A tyrosine on a β-strand, just past a short serine–glycine loop, was the most distinctive residue of the site addressed on the thiamine diphosphokinase of Pumilibacter. Around it lay neighbouring strands with accessible backbone groups and several charged side chains. A 67-residue minibinder was varied against this surface, with each candidate made by mutating the running best. All structures and binding outcomes described here were computed rather than measured.

The target sequence, possibly a single domain of the enzyme, was: MKGALFLNGEPPTAEALKKVLSERKNGSVSAVYCTDGAYSYVKDVFLPDVVVGDFDSLNRDEVGDCVECVSFPTDKNFTDGYLAVKIMAERGFAEIDIFGGYGGRPDMAESNYLLLVLAEQCGVRARLCGVLNAYLVSGYFSLRLKKGALFSVVPFTDSVHILYMKGLKYALSDYTMSKTAWVAKDDYVMGVSNASVGESVELAVDGGTALVFVQE

The starting binder was: DDDDEEYVFTTSGGQRIRLRKISDADEDDDDAEYDIEIWDGGDLRPRRAKRGDPKVRALLYEARRLQ

Computed backbone of the complex, before any changes:
Amino acid sequence: MKGALFLNGEPPTAEALKKVLSERKNGSVSAVYCTDGAYSYVKDVFLPDVVVGDFDSLNRDEVGDCVECVSFPTDKNFTDGYLAVKIMAERGFAEIDIFGGYGGRPDMAESNYLLLVLAEQCGVRARLCGVLNAYLVSGYFSLRLKKGALFSVVPFTDSVHILYMKGLKYALSDYTMSKTAWVAKDDYVMGVSNASVGESVELAVDGGTALVFVQE
Amino acid sequence: DDDDEEYVFTTSGGQRIRLRKISDADEDDDDAEYDIEIWDGGDLRPRRAKRGDPKVRALLYEARRLQ
């Protein structure tokens, strides 16, 4: 069961919203969730199935009658996005595409990568969707991509050990990518702006976790 | 230990994986052999490989981390 979640960062394009609507209509997306802060931009294109939040800025009376509202009566130590991912995992979603997680406040955008950690810990496969899609990788990773698609690897943990890359213009093998130890070395590699050379890419990691950005 | 028998999981990229150790070698031996099944919306492609193979190393790393 796959879901879509819309957050209160930079709204996705109208094309992206219409694509999710089409996926819900054909059944490849089972439900659409949004945070209360995202409701205003989602409702301009279609009604979400569920709105999640504390409803401090969006009155429940302003939400359409067929839309479920989920309010958490617990303290405010967690973001609405965190609560939405938790409830979706509890409801049996195995996959979540997360939109509206980039842009806006940079502190919120940065914290939204932690939702990928939460999803993994809940047994949910998630990605942040936008101009580039973001994945956490702690092992084997493969995607079908168009030739020339952007592919960037940055360390998410302090270091990440790359066993190999395939299908990319710049291939690394047996290389440790580090957040903090690279500055003083002539042989360091920044893993941004790589590109697919065929129809698929592979990345294999056996230490740490990489944050991978992909043009899909 | 039961953690070296069989692993079933889905990668971040959506590949469904089954790993099964099929040799008597110790689980941390590079010569330990595994049956590997990868499904990515197409043909199931069973393979046999040793633990020292980089793809097996990455898959085992992921499998153990997810447990």
């Amino acid at each position: 069961m796959k879901g879509a979640l819309f957050l209160n960062g930079e709204p996705p394009t109208a094309e992206a919203l219409k694509k999710v609507l089409s996926e819900r209509k054909n059944g490849s997306v089972s439900a659409v969730y949004c945070t209360d802060g995202a409701y205003s931009y989602v409702k301009d294109v279609f009604l979400p199935d569920v709105v999640v939040g504390d409803f401090d800025s969006l009155n429940r009376d302003e939400v359409g009658d067929c839309v479920e509202c989920v309010s958490f009566p617990t303290d405010k130590n967690f973001t609405d996005g965190y609560l939405a991912v938790k409830i979706m995992a509890e409801r049996g979603f195995a996959e979540i595409d997360i939109f509206g997680g980039y842009g806006g406040r940079p502190d919120m955008a940065e914290s939204n990568y932690l939702l990928l950690v939460l999803a993994e810990q809940c047994g949910v496969r998630a990605r942040l969707c936008g101009v580039l899609n973001a994945y956490l990788v702690s092992g084997y990773f493969s995607l079908r991509l168009k030739k020339g698609a952007l592919f960037s690897v940055v360390p998410f943990t302090d270091s990440v050990h790359i066993l190999y890359m395939k299908g990319l213009k710049y291939a690394l093998s047996d290389y440790t990518m580090s957040k903090t130890a690279w500055v003083a070395k002539d042989d360091y590699v920044m893993g941004v702006s790589n590109a697919s050379v065929g129809e698929s890419v592979e990345l294999a990691v056996d230490g740490g976790t990489a944050l991978v950005f992909v043009q899909e | 230990d039961d953690d070296d028998e069989e692993y079933v999981f889905t990668t971040s990229g959506g590949q469904r994986i089954r790993l099964r150790k099929i040799s008597d070698a110790d689980e941390d031996d590079d010569d330990a052999e595994y049956d590997i099944e990868i499904w990515d919306g197409g043909d199931l492609r069973p393979r046999r490989a040793k633990r020292g193979d980089p793809k097996v190393r990455a898959l085992l790393y992921e499998a153990r981390r997810l447990q």

The binder met the target mainly through a helix. Its A58 lay against target G139, Y140 and A204, while Y61 rested on S138, D206 and G207 and hydrogen-bonded to the backbone of G208. Binder E62 bonded to the backbone of Y140, and K55, R57 and R65 formed salt bridges with target E202, D206 and E120, respectively. A binder hairpin spanning T11 to Q15 supplied a second patch, reaching target R125, L136 and Y140 to S142.

The first candidate, A58F+Y61E, was predicted to hold the target far more loosely than the starting design. No reliable bound arrangement emerged, so its new contacts could not be read. Phenylalanine may have been too large for the space that alanine occupied, and glutamate would have replaced an aromatic ring with a negative charge beside target D206.

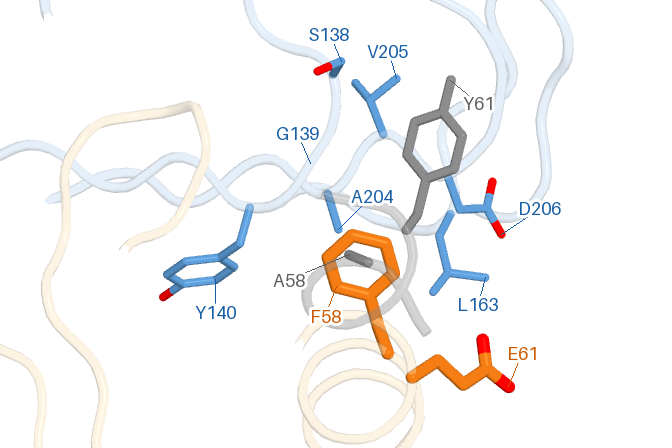
A58F+Y61E near target S138, Y140, A204 and D206, with old side chains in gray, new ones in orange and target residues in blue. Dashes in these pictures mark polar contacts in a single prediction; the discussion ignores those that don't recur across predictions.

T11W+P54F was classed by the prediction as strongly affinity-reducing. Binder T11 had touched target Y140, and P54 had touched Y164, but the variant could not be placed with confidence. Aromatic rings can pair well with tyrosines when there is room, which may have been lacking at one or both positions.

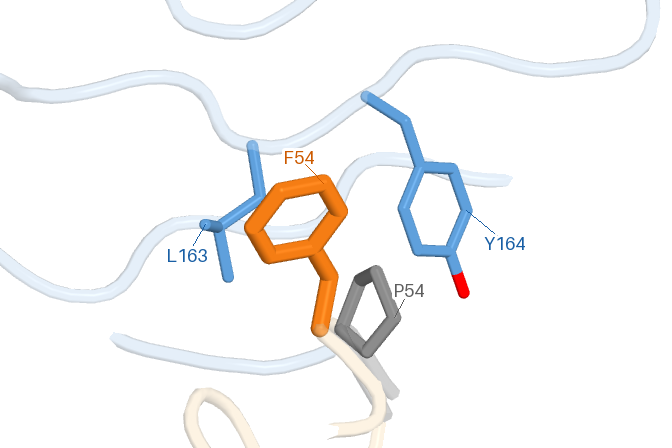
P54F beside target L163 and Y164, with the variant laid onto the earlier design's pose.

Versus the running best, A58R+Y61F+E62D was expected to be much the weaker binder, and it too lacked a dependable pose. Arginine added bulk at the closely fitted position 58, phenylalanine lacked the hydroxyl that probably bonded to target G208, and aspartate shortened the reach toward the backbone of Y140. Any of these could have been responsible.

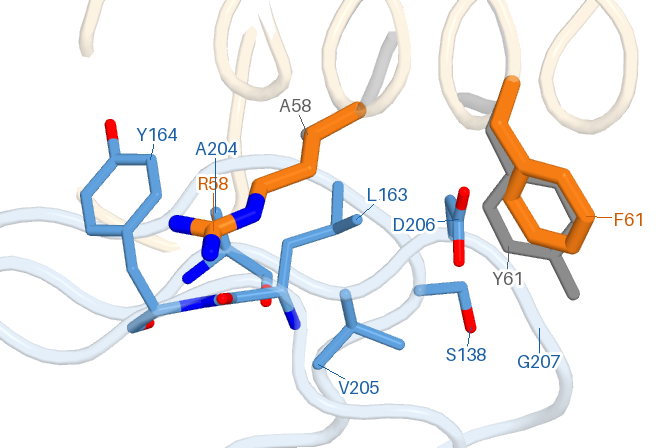
Y61F and A58R, superimposed on the earlier design's pose, near target S138, L163, A204 and D206.

Modelled binding after K55Q+Y61Q+E62I was far worse than that of the running best. With no trustworthy complex to inspect, the causes could only be inferred. The mutations removed the charge that paired with target E202, the ring that covered S138 and G207, and the polar side chain beside the backbone of Y140.

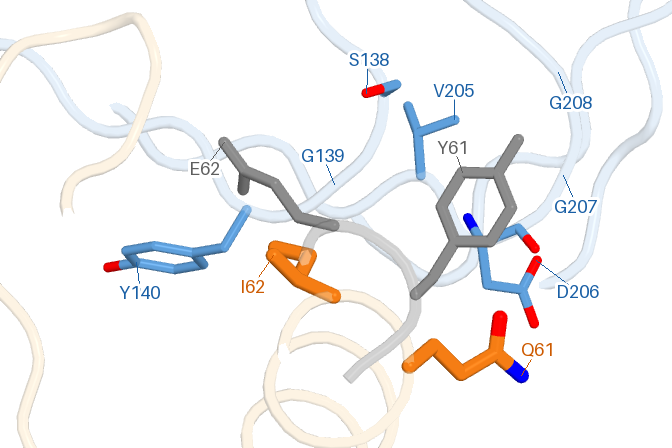
Y61Q and E62I with target S138 to Y140 and V205 to G208.

Against the running best, S12M+G13N+K55R lost heavily on predicted affinity. Binder S12 had hydrogen-bonded through its backbone to target R125 and had also bonded to the backbone of L136; methionine merely lay against R125 and Y135. N13 gained a bond to the backbone of target S142, but packing by binder T11 and Q15 was lost, suggesting a displaced hairpin. R55 preserved the salt bridge to E202 while approaching the like charge of target K166.

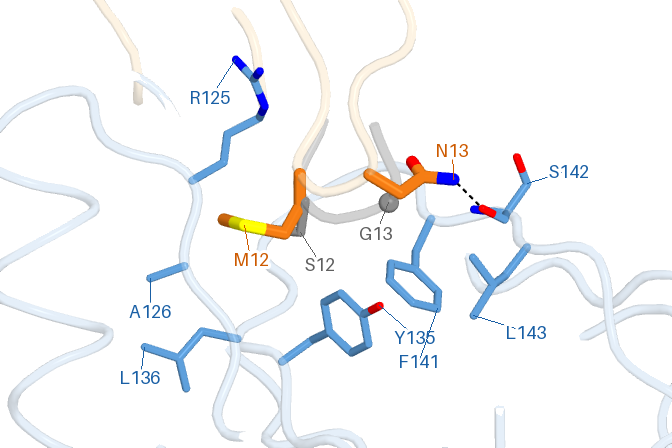
S12M and G13N among target R125, Y135, L136 and S142.

R47F+L60V tightened the binder's predicted hold. Neither position made a lasting contact with the target before or after mutation, and the only gain was that binder Q15 now leaned on target Y140. An indirect effect on the binder's own packing was possible, although the contacts did not establish one. Both mutations were carried forward in the new running best.

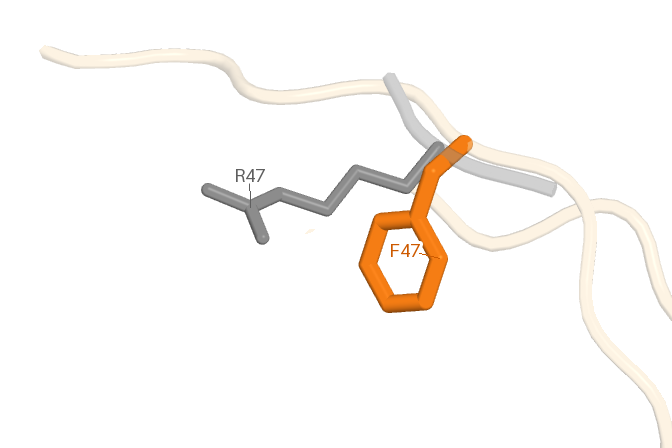
R47F on the binder, with no target residue near enough to be drawn.

Q15N+R45E was computed to be roughly affinity-neutral and was not retained. The shorter amide at position 15 kept its contact with target Y140 and its hydrogen bond to the backbone of S142, giving up only the packing against S142. Position 45 stayed out of the interface with either charge.

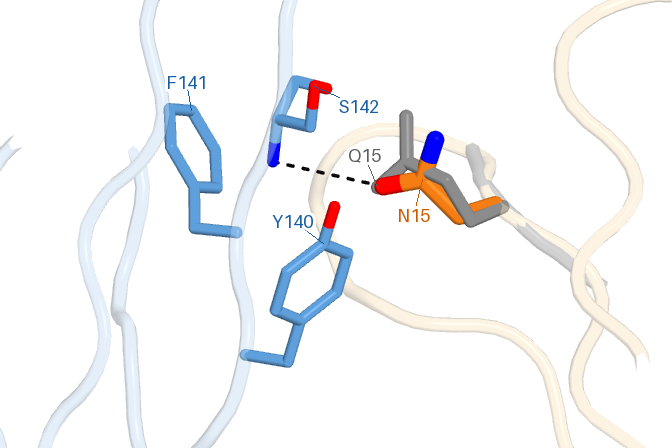
Q15N alongside target Y140, F141 and S142.

Compared with the running best, T11L+G14R was predicted to be by far the weaker binder. Leucine still met target Y140, and arginine, like the glycine before it, only grazed R125. Nearby, binder T10 and S12 gained packing, but the S12 backbone bond to R125, the Q15 contact with Y140 and the K55 salt bridge all disappeared. The hairpin may have shifted to accommodate the larger residues or the loss of a flexible glycine.

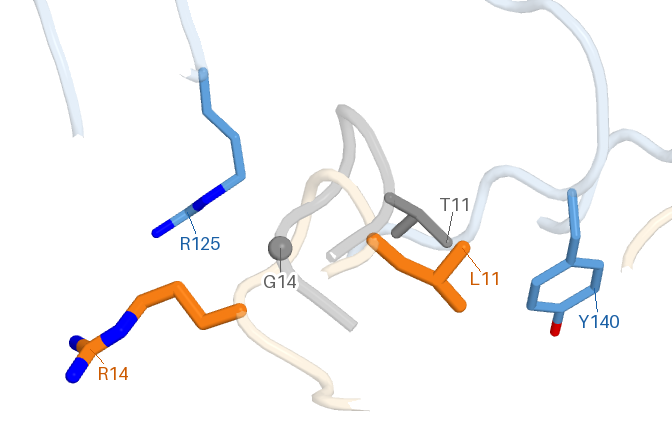
T11L+G14R with target R125 and Y140.

Computed binding after K55A+L66R was on par with that of the running best, which stayed in place. Alanine exchanged the contact with target Y140 and the salt bridge with E202 for packing on Y164. R66 only brushed target E120, against which leucine had rested, and binder S12 gained contact with F141. The E202 salt bridge therefore seemed dispensable, as exposed ion pairs often are.

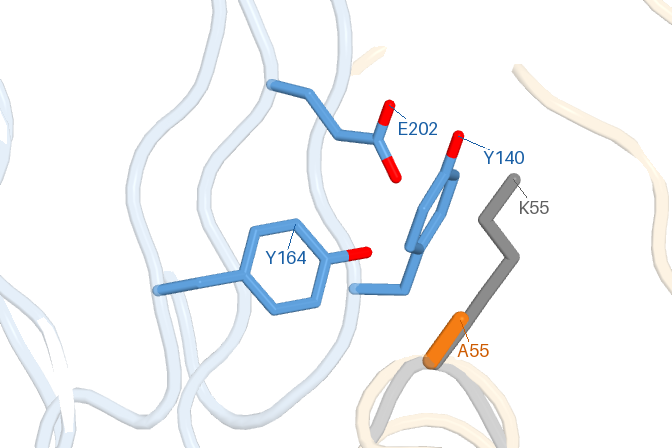
K55A near target Y140, Y164 and E202.

S12I+G14Q+Q15W lost to the running best by a wide margin in predicted affinity. Isoleucine packed against target Y135, F141 and L143 and made a backbone bond with S142, but the serine's bonds to R125 and L136 were gone. Tryptophan kept none of the glutamine's contacts with Y140 and S142, Q14 found no stable partner, and the K55 salt bridge lapsed. New hydrophobic contact apparently could not replace the hairpin's original hydrogen bonds.

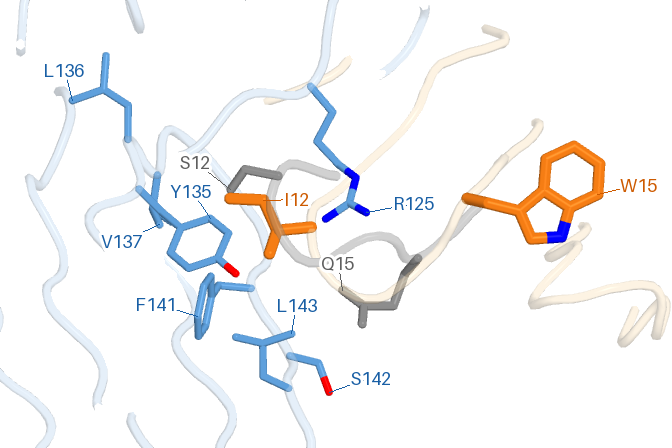
S12I and Q15W facing target R125, Y135, F141, S142 and L143.

With T11S+L66Y, the modelled hold on the target was looser. Serine, lacking the methyl group of threonine, scarcely reached target Y140, and tyrosine did not maintain the leucine's contact with E120. Binder Q15 also lost its packing on Y140, and E62 its packing on S138, although S12 gained F141. Thinner coverage of Y140 was a plausible cause, but the two mutations were not separated.

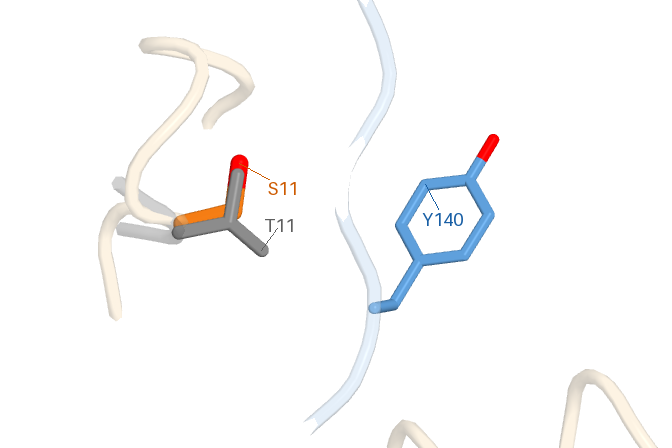
T11S next to target Y140.

L59P+Y61H was predicted to be sharply affinity-reducing, and no credible pose was obtained. Binder L59 had lain against target Y140, and a proline there, unable to donate a backbone hydrogen bond, probably disturbed the helix. Histidine also offered a smaller, more polar ring to the surface that Y61 had covered.

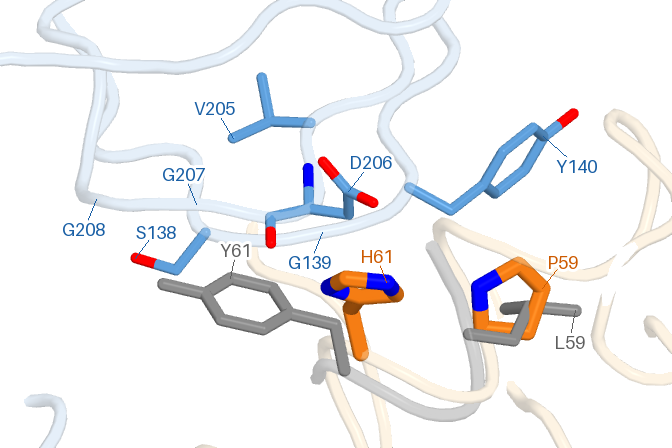
L59P+Y61H placed on the earlier design's pose, near target S138, Y140, D206 and G208.

Versus the running best, Q15N+L59I was expected to be an equally good binder, and it was not adopted. Asparagine reproduced the glutamine's contacts with target Y140 and S142, including the hydrogen bond, while isoleucine met Y140 as leucine had. Both mutations conserved the character of the side chain, consistent with the unchanged result.

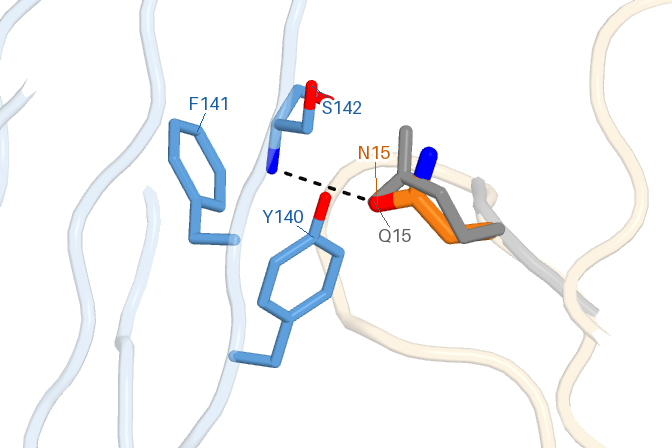
Q15N beside the target strand from Y140 to S142.

Predicted binding after R45E+L59I+E62Q was better than that of the running best. E45 made no persistent target contact, and I59 remained on Y140. Q62 kept the contact with target G139 and the bond to the Y140 backbone, though not the packing on S138. Elsewhere, binder S12 gained F141 and K55 lost its salt bridge. A neutral amide may have suited this stretch of backbone, since it can donate hydrogen bonds and is cheaper to bury than a carboxylate. The other two mutations had each appeared in neutral candidates, which pointed toward E62Q without isolating it. All three were carried forward.

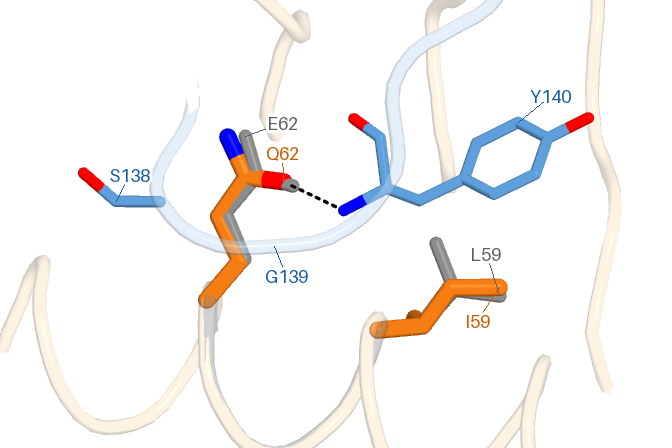
E62Q and L59I with target S138, G139 and Y140.

Against this new running best, S12A+G42D tied on computed affinity and was set aside. Alanine lost the bond to target L136, as expected without a hydroxyl, but kept the backbone bond to R125 and touched Y135 as well as F141. Binder Q15 slipped off Y140, and position 42 remained outside the interface. Given the earlier methionine and isoleucine variants, small size seemed more important at position 12 than the hydroxyl.

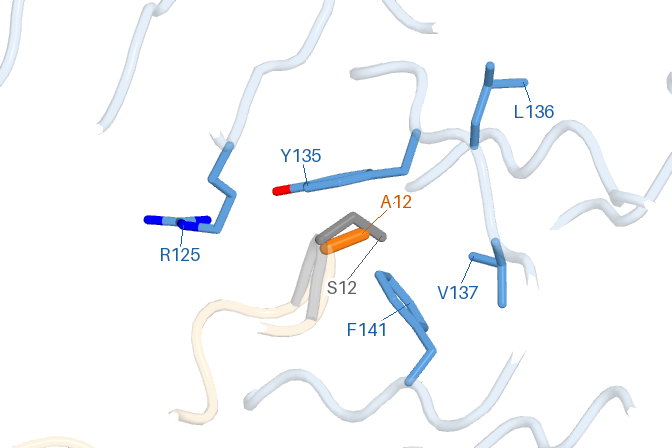
S12A among target R125, Y135, L136 and F141.

A58L+I59L greatly loosened the predicted hold. L58 still touched target G139 and A204 but exchanged Y140 for D206, while the restored L59 stayed on Y140. Binder P54 moved from target Y164 to L163, S12 lost its bond to R125, and Q15 lost Y140, although the K55 salt bridge returned. Because leucine at 59 had been tolerated before, the likelier explanation was that bulk at 58 pushed the helix out of position.

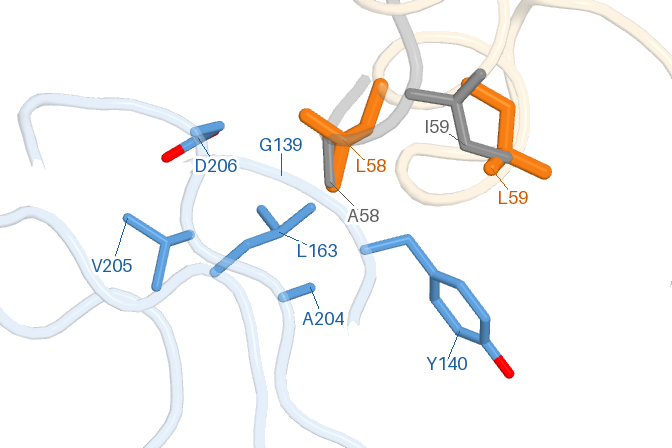
A58L+I59L near target G139, Y140, A204 and D206.

The prediction for D43W+Y61H+Q62M was a large reduction in affinity. Histidine hydrogen-bonded to the backbones of target S138, D206 and G208 and packed along V205 to G207, but methionine lost the glutamine's bond to Y140 and hardly touched the target. Position 43 had no stable contact with either residue. Binder T11, K55 and R57 lost packing on Y140, Y164 and L163, respectively, while S12 and R65 gained some on Y135 and E120. The added hydrogen bonds at 61 thus appeared insufficient to offset the other changes.

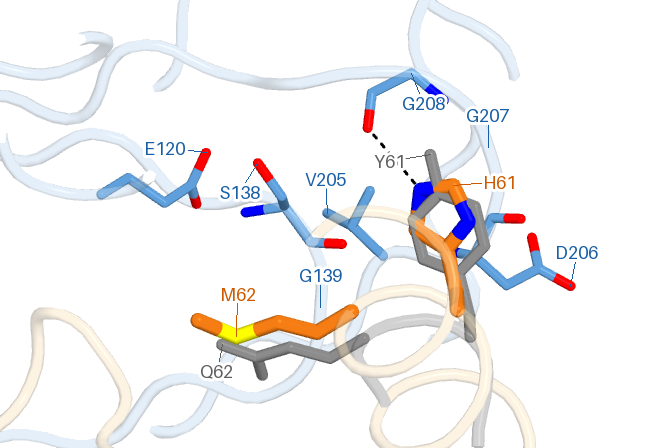
Y61H and Q62M with target E120, S138, G139, D206 and G208.

Modelled binding after S12A+G42D+D43E was level with that of the running best, which was kept. A12 again traded the bond to target L136 for contact with Y135, and D42 again had no partner. The longer E43 formed a salt bridge with target R144 that aspartate had not made. Since S12A+G42D had also tied, this peripheral ion pair seemed to add little.

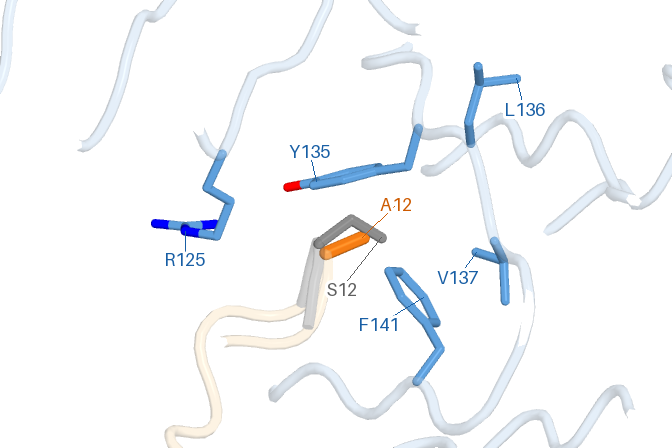
S12A beside target R125, Y135 to V137 and F141.

The best design overall was therefore the starting binder with R45E+R47F+L59I+L60V+E62Q. It was predicted to bind better than the start, and its interface was modelled with confidence.

Its sequence was: DDDDEEYVFTTSGGQRIRLRKISDADEDDDDAEYDIEIWDGGDLEPFRAKRGDPKVRAIVYQARRLQ

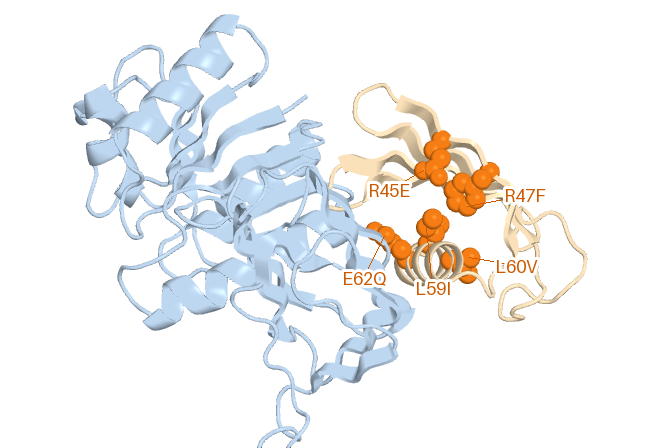
The whole final complex, with the target in pale blue, the binder in pale orange and the side chains that differ from the start as orange spheres.

Taken together, the predictions favored a binder that enclosed target Y140 and hydrogen-bonded to the backbone around it, although the mutations came in groups and single-position preferences remained inferences. On the binder helix, this meant a small alanine at 58, leucine or isoleucine at 59, tyrosine at 61, and a polar side chain at 62 long enough to reach the Y140 backbone, with glutamine in the best design. P54, R57 and R65 flanked this core at target Y164, D206 and E120, though the two arginines were never varied. In the hairpin, the favored residues were threonine at 11, serine or alanine at 12 with its backbone bonded to target R125, glycines at 13 and 14, and an amide at 15 for the backbone of S142. Away from the interface, F47 and V60 were favored as a pair, for reasons the contacts left open.

The predictions argued against enlarging position 58, replacing Y61, placing proline in the middle of the helix or crowding the hairpin with larger side chains, since every candidate that did so fared far worse. Salt bridges to target E202 and R144 appeared to matter much less to predicted affinity than a close fit around Y140.